# Side chains at the interface between a minibinder and RelE

The target is the addiction module toxin RelE from Chitinophagaceae, the toxin component of a bacterial toxin–antitoxin pair. Its site spans helices and neighbouring strands, mixing hydrophobic side chains with polar and charged ones.

Target sequence: MSYEIVLQSEAIWDLQEAFDWYENRKKGLGFEFIEELESGYLKISEHPLRYPPINTQFRRIRINRFPYLVVYEVEGNSVIINSVRHVKRKPKY

The starting design is a helical minibinder of 93 residues: MSEEEKRREVRESLEKMREYREILEEAQRLIRAGEAELRDLLTKFLLVLKIFYYAHIAKLFSSDPDVQRAADDYERFAESFKADFFDFVRANE

Co-folded model of the target and the binder:
Amino acid sequence: MSYEIVLQSEAIWDLQEAFDWYENRKKGLGFEFIEELESGYLKISEHPLRYPPINTQFRRIRINRFPYLVVYEVEGNSVIINSVRHVKRKPKY
Amino acid sequence: MSEEEKRREVRESLEKMREYREILEEAQRLIRAGEAELRDLLTKFLLVLKIFYYAHIAKLFSSDPDVQRAADDYERFAESFKADFFDFVRANE
Repeated sequence: MSYEIVLQSEAIWDLQEAFDWYENRKKGLGFEFIEELESGYLKISEHPLRYPPINTQFRRIRINRFPYLVVYEVEGNSVIINSVRHVKRKPKY
Repeated sequence: MSEEEKRREVRESLEKMREYREILEEAQRLIRAGEAELRDLLTKFLLVLKIFYYAHIAKLFSSDPDVQRAADDYERFAESFKADFFDFVRANE
């Protein structure tokens, strides 16, 4: 049984920014980033509690190939994607 | 890649864009009618990016003017939805 994935607006802005950055480096690279991101979302939706928590509220997973982390929390039957952050960026939490 | 494989990729790309557009057209109708909810829309943004991806694939693998025009039409729709979507997100975040 899969959890519903819900993105917060911050995650949408993060996603647009990363996508634009990769597309500006090379046409098509942003799409490869999105494919790996969706693979990460699938893993989270199937087993949201599998990945180690970073505090009492948030968990994170690194996506394949790209140095980005998906920060999320579990709320009921939903996974709330809070942000998509570069690994070198200092966490807000 | 063989010509048969290219034709298959183009056909699949057009089918995917048709499916995503149908979903996004309903979401766009709800936005314009004032009936949309932010939480329900955020994940649909990924479908916008997928349309841009499949339009790129279709145009890459086919020189057929009808395919080129169809891919361009999907891109124009995706841009229209993206504009409405971000206006809605700004107003409701």

All structures and outcomes here come from computed predictions, and none is measured. Each design is compared with the parent, meaning the best design so far.

## Helices 2 and 3 and the binder's tail

Problem: What happens on changing binder Lys82 to Thr, in helix 3?

Solution: Predicted binding weakens sharply. Lys82 only grazes target Gln16, yet the variant has no reliable pose. So slight a contact hardly explains the loss; threonine's branched side chain may suit the helix poorly.

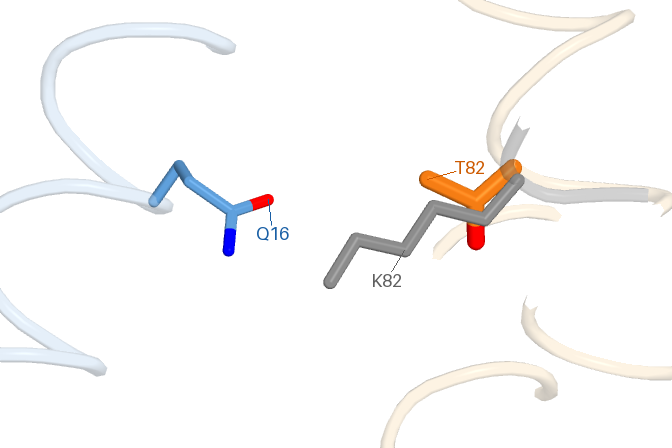
Binder Lys82 to Thr near target Gln16, with the old side chain gray, the new one orange and target residues blue. Each close-up shows one of several predicted models, with close polar atoms joined by dashes; some don't hold up in repeat predictions, and the text doesn't count them.

Problem: How does binder Lys50 to Tyr, in helix 2, fare?

Solution: It is inferior by the score. Lys50 lies against target Glu38 and forms a salt bridge with it. The variant cannot be placed confidently, plausibly because neutral tyrosine gives up that charge pairing.

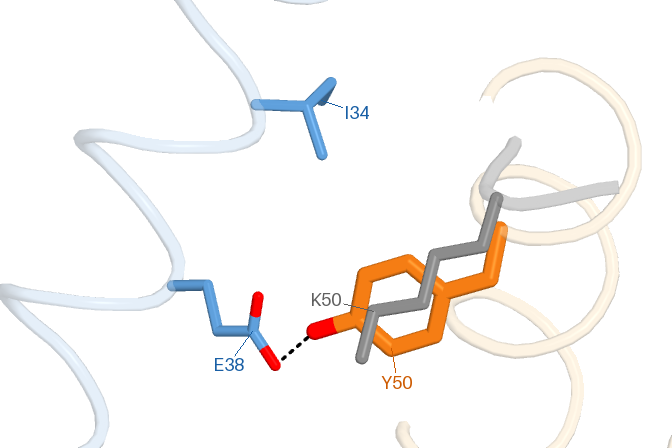
Binder Lys50 to Tyr, with target Ile34 and Glu38.

Problem: What does binder Phe85 to Tyr do in helix 3?

Solution: This substitution is predicted to weaken binding. Phe85 rests on target Ile12, whereas tyrosine leaves the pose uncertain. Its added hydroxyl may be costly to bury beside a hydrocarbon side chain.

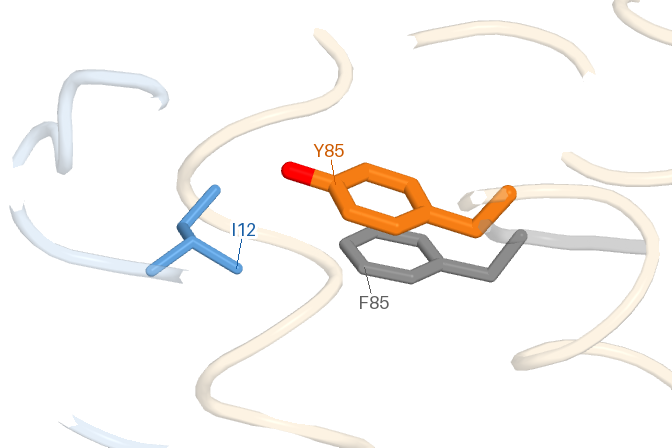
Binder Phe85 to Tyr beside target Ile12.

Problem: What follows from binder Leu49 to Arg, in helix 2?

Solution: The design scores below the parent. Leu49 nestles against target Phe19 and Ile34, and no dependable complex emerges with arginine. This hydrophobic patch probably offers a charge little compensation for leaving water.

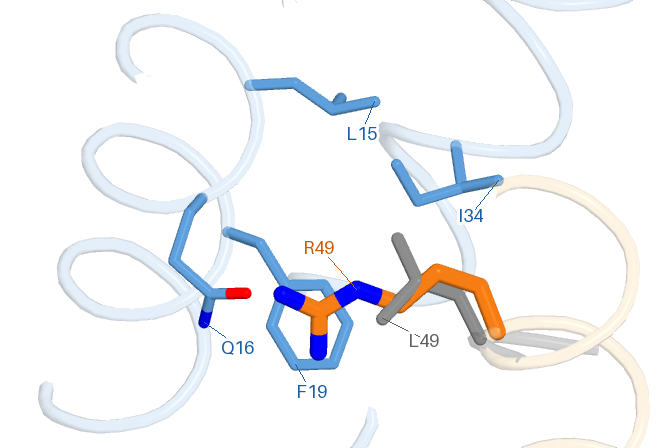
Binder Leu49 to Arg, overlaid on the parent's pose, with target Leu15, Gln16, Phe19 and Ile34.

Problem: How does binder Lys82 to Asn compare?

Solution: Predicted binding is essentially unchanged, and the parent stays. Asparagine brushes target Gln16 just as lysine does. The positive charge thus seems dispensable, suggesting that threonine's penalty has another cause.

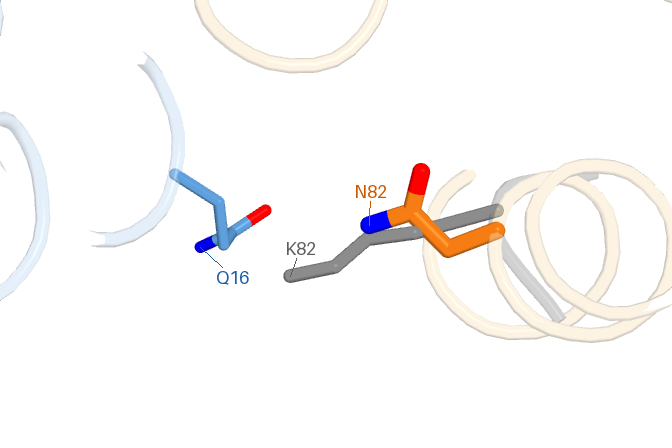
Binder Lys82 to Asn beside target Gln16.

Problem: What about binder Glu93 to Lys, in the tail?

Solution: Binding is predicted to weaken. Glu93 hydrogen-bonds to target Ser9 and Trp13, while the variant lacks a trustworthy pose. Glutamate's side chain can accept bonds from a hydroxyl and an indole NH; lysine's cannot, which may explain the loss.

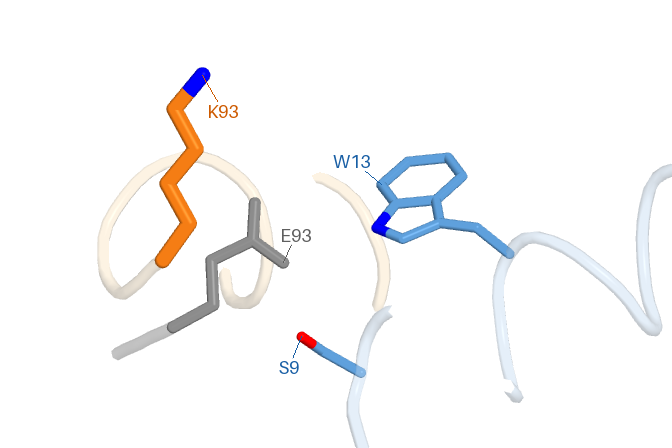
Binder Glu93 to Lys, with target Ser9 and Trp13.

Problem: Where does binder Leu46 to Asn, in helix 2, rank?

Solution: It ranks below the parent. Leu46 leans on the ring of target Tyr41, and with asparagine the placement becomes doubtful. A small polar amide probably covers that aromatic surface poorly.

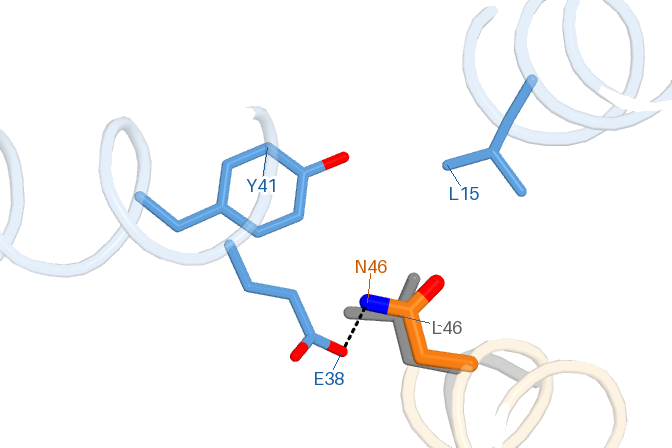
Binder Leu46 to Asn among target Leu15, Glu38 and Tyr41.

## Paired positions on the binding face

Problem: What comes of combining binder Leu46 to Asp with Lys82 to Ser?

Solution: The pair is far inferior by the score. The parent's residues meet target Tyr41 and, faintly, Gln16, respectively; the variant has no reliable pose. Aspartate may bring an unwelcome charge to a hydrophobic contact, but neither substitution is tested alone.

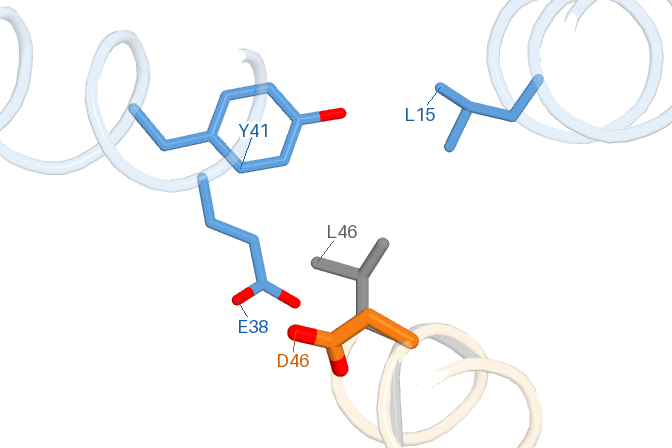
Binder Leu46 to Asp among target Leu15, Glu38 and Tyr41.

Problem: How do binder Phe45 to Met and Tyr53 to Phe, both in helix 2, fare together?

Solution: They are predicted to weaken binding greatly. In the parent, Phe45 covers target Ile12 and Gln16, and Tyr53 meets target Phe31. The variant cannot be positioned with confidence. Losing the ring at 45 or the hydroxyl at 53 could matter, and their effects are not separated.

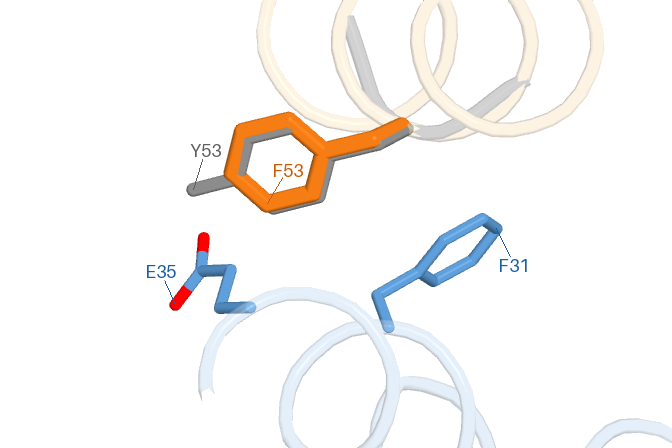
Binder Tyr53 to Phe, overlaid on the parent's pose, with target Phe31 and Glu35.

Problem: What results from binder Leu42 to His in helix 2 plus Phe86 to Ile in helix 3?

Solution: The score is about level, so neither is kept. Leu42 contacts target Leu7, Gln8, Ser9 and Ile12, while histidine sits against target Ile5 and Leu7. At 86, isoleucine retains target Trp13 but loses Ile12. The substitutions may each be tolerated, or may offset one another.

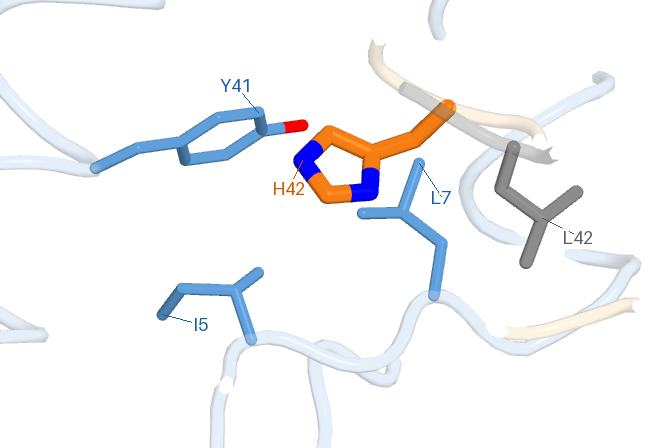
Binder Leu42 to His, with the parent overlaid on the new pose, near target Ile5, Leu7 and Tyr41.

## Helix 2 against the target's helices

Problem: What is the effect of binder Tyr53 to Gly?

Solution: Predicted binding strengthens greatly, and this design becomes the parent. Tyrosine presses on target Phe31; glycine scarcely reaches it, but binder Ile57 now settles against that ring. Although glycine usually destabilizes helices, removing the side chain may let the surfaces fit more closely.

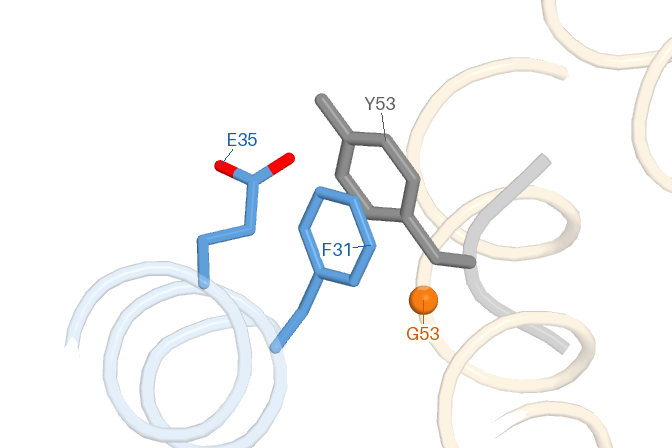
Binder Tyr53 to Gly, with target Phe31 and Glu35.

Problem: How does binder Gly53 to Asn compare?

Solution: By the score, it is far inferior. Glycine's light touch on target Phe31 gives way to an uncertain pose. Asparagine may crowd the ring with a polar group. Size alone seems insufficient to explain this, since the larger tyrosine does allow a pose.

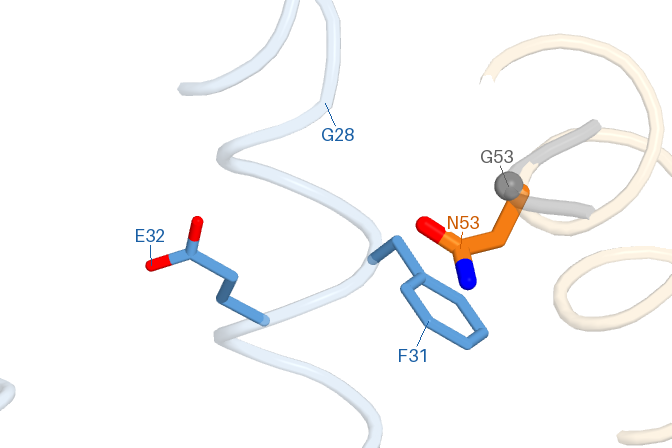
Binder Gly53 to Asn, overlaid on the parent's pose, with target Gly28, Phe31 and Glu32.

Problem: What does binder Phe45 to Arg do?

Solution: A large loss of binding is predicted. Phe45 lies across target Ile12 and Gln16, and arginine yields no dependable complex. A flexible, charged side chain probably cannot replace the ring's nonpolar packing.

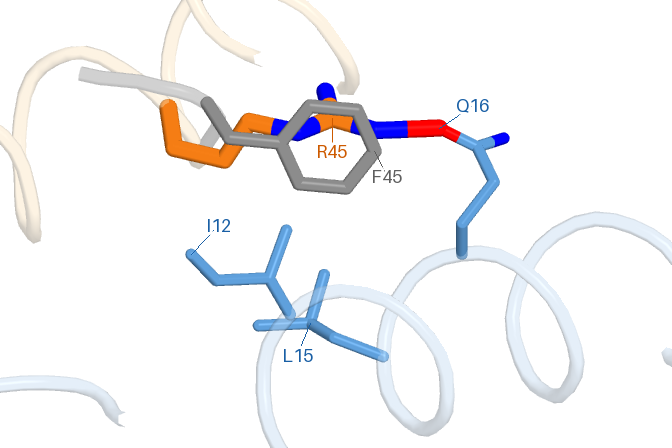
Binder Phe45 to Arg, with target Ile12, Leu15 and Gln16.

Problem: What happens with binder Leu46 to Tyr and Gly53 to Val together?

Solution: The design falls far below the parent. Leu46 now contacts target Ile34 as well as Tyr41, and Gly53 skims target Phe31; the variant's placement is unresolved. Both substitutions add bulk, so either might obstruct the fit.

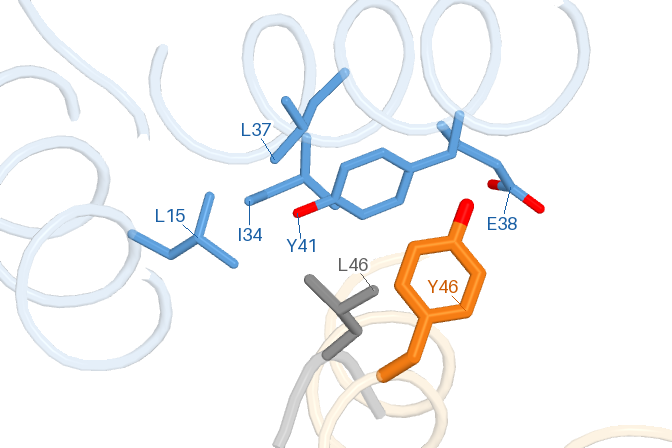
Binder Leu46 to Tyr among target Leu15, Ile34, Leu37, Glu38 and Tyr41.

## Around the target's first strand and helix

Problem: How do binder Ile23 to Val, in helix 1, and Leu42 to Ser fare as a pair?

Solution: The design is far superior by the score, and both substitutions carry forward. Position 23 makes no lasting target contact before or after. Leu42 contacts target Leu7, Gln8 and Ile12, whereas serine sits against Leu7 and hydrogen-bonds to its backbone. Binder Arg39 also switches its salt bridge from target Glu4 to Glu75. A small hydroxyl plausibly suits this strand, though the pairing prevents crediting serine alone.

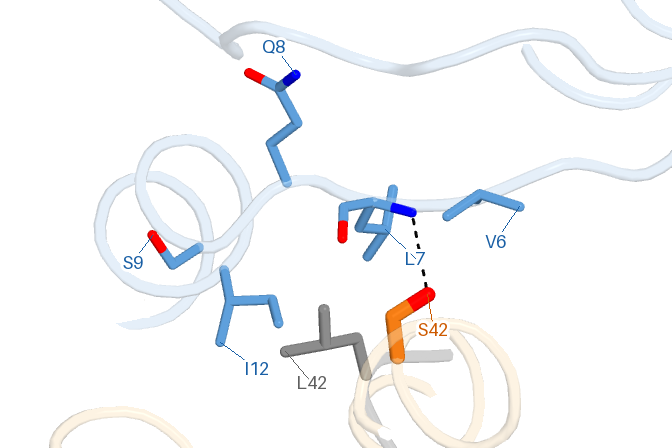
Binder Leu42 to Ser, with target Val6, Leu7, Gln8, Ser9 and Ile12.

Problem: What follows from binder Phe85 to Ile?

Solution: It is predicted to weaken binding, so phenylalanine stays. Phe85 reaches target Ile12, but isoleucine holds no consistent target contact, and binder Arg39 trades target Glu75 for Glu4. Together with the tyrosine result, this suggests that the position needs both reach and a nonpolar tip.

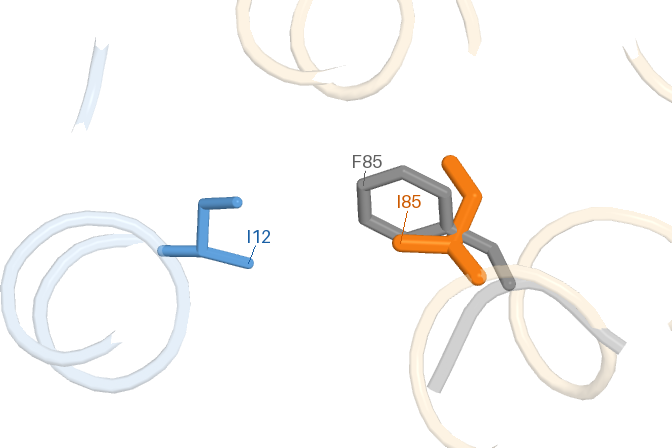
Binder Phe85 to Ile beside target Ile12.

## The whole interface

The best design carries Ile23 to Val, Leu42 to Ser and Tyr53 to Gly. It is far superior to the start by the score, and its interface is predicted with confidence.

Final sequence: MSEEEKRREVRESLEKMREYREVLEEAQRLIRAGEAELRDLSTKFLLVLKIFGYAHIAKLFSSDPDVQRAADDYERFAESFKADFFDFVRANE

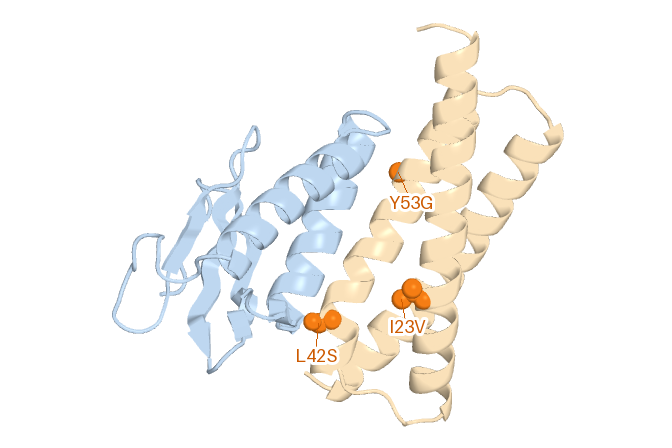
The final complex, with the target pale blue, the binder pale orange and side chains that differ from the start as orange spheres.

The predictions favor a hydrophobic face on binder helix 2: Phe45 against target Ile12, Leu15 and Gln16, Leu46 against target Ile34 and Tyr41, and Leu49 against target Phe19 and Ile34. Glycine is the preferred residue among those tried at 53, with binder Ile57 covering target Phe31. In helix 3, Phe85 meets target Ile12, while binder Phe86, Val89 and Arg90 gather around target Trp13.

Around this core, the predictions favor matched polar partners: binder Lys50 for target Glu38, binder Arg39 for target Glu75, and binder Glu93 for target Ser9 and Trp13. Binder Ser42, tested only alongside Val23, adds a hydrogen bond to the target's strand backbone.

On the binder, they disfavor arginine at 45 or 49, asparagine at 46 or 53, tyrosine at 50, threonine at 82, tyrosine or isoleucine at 85, and charge reversal at 93.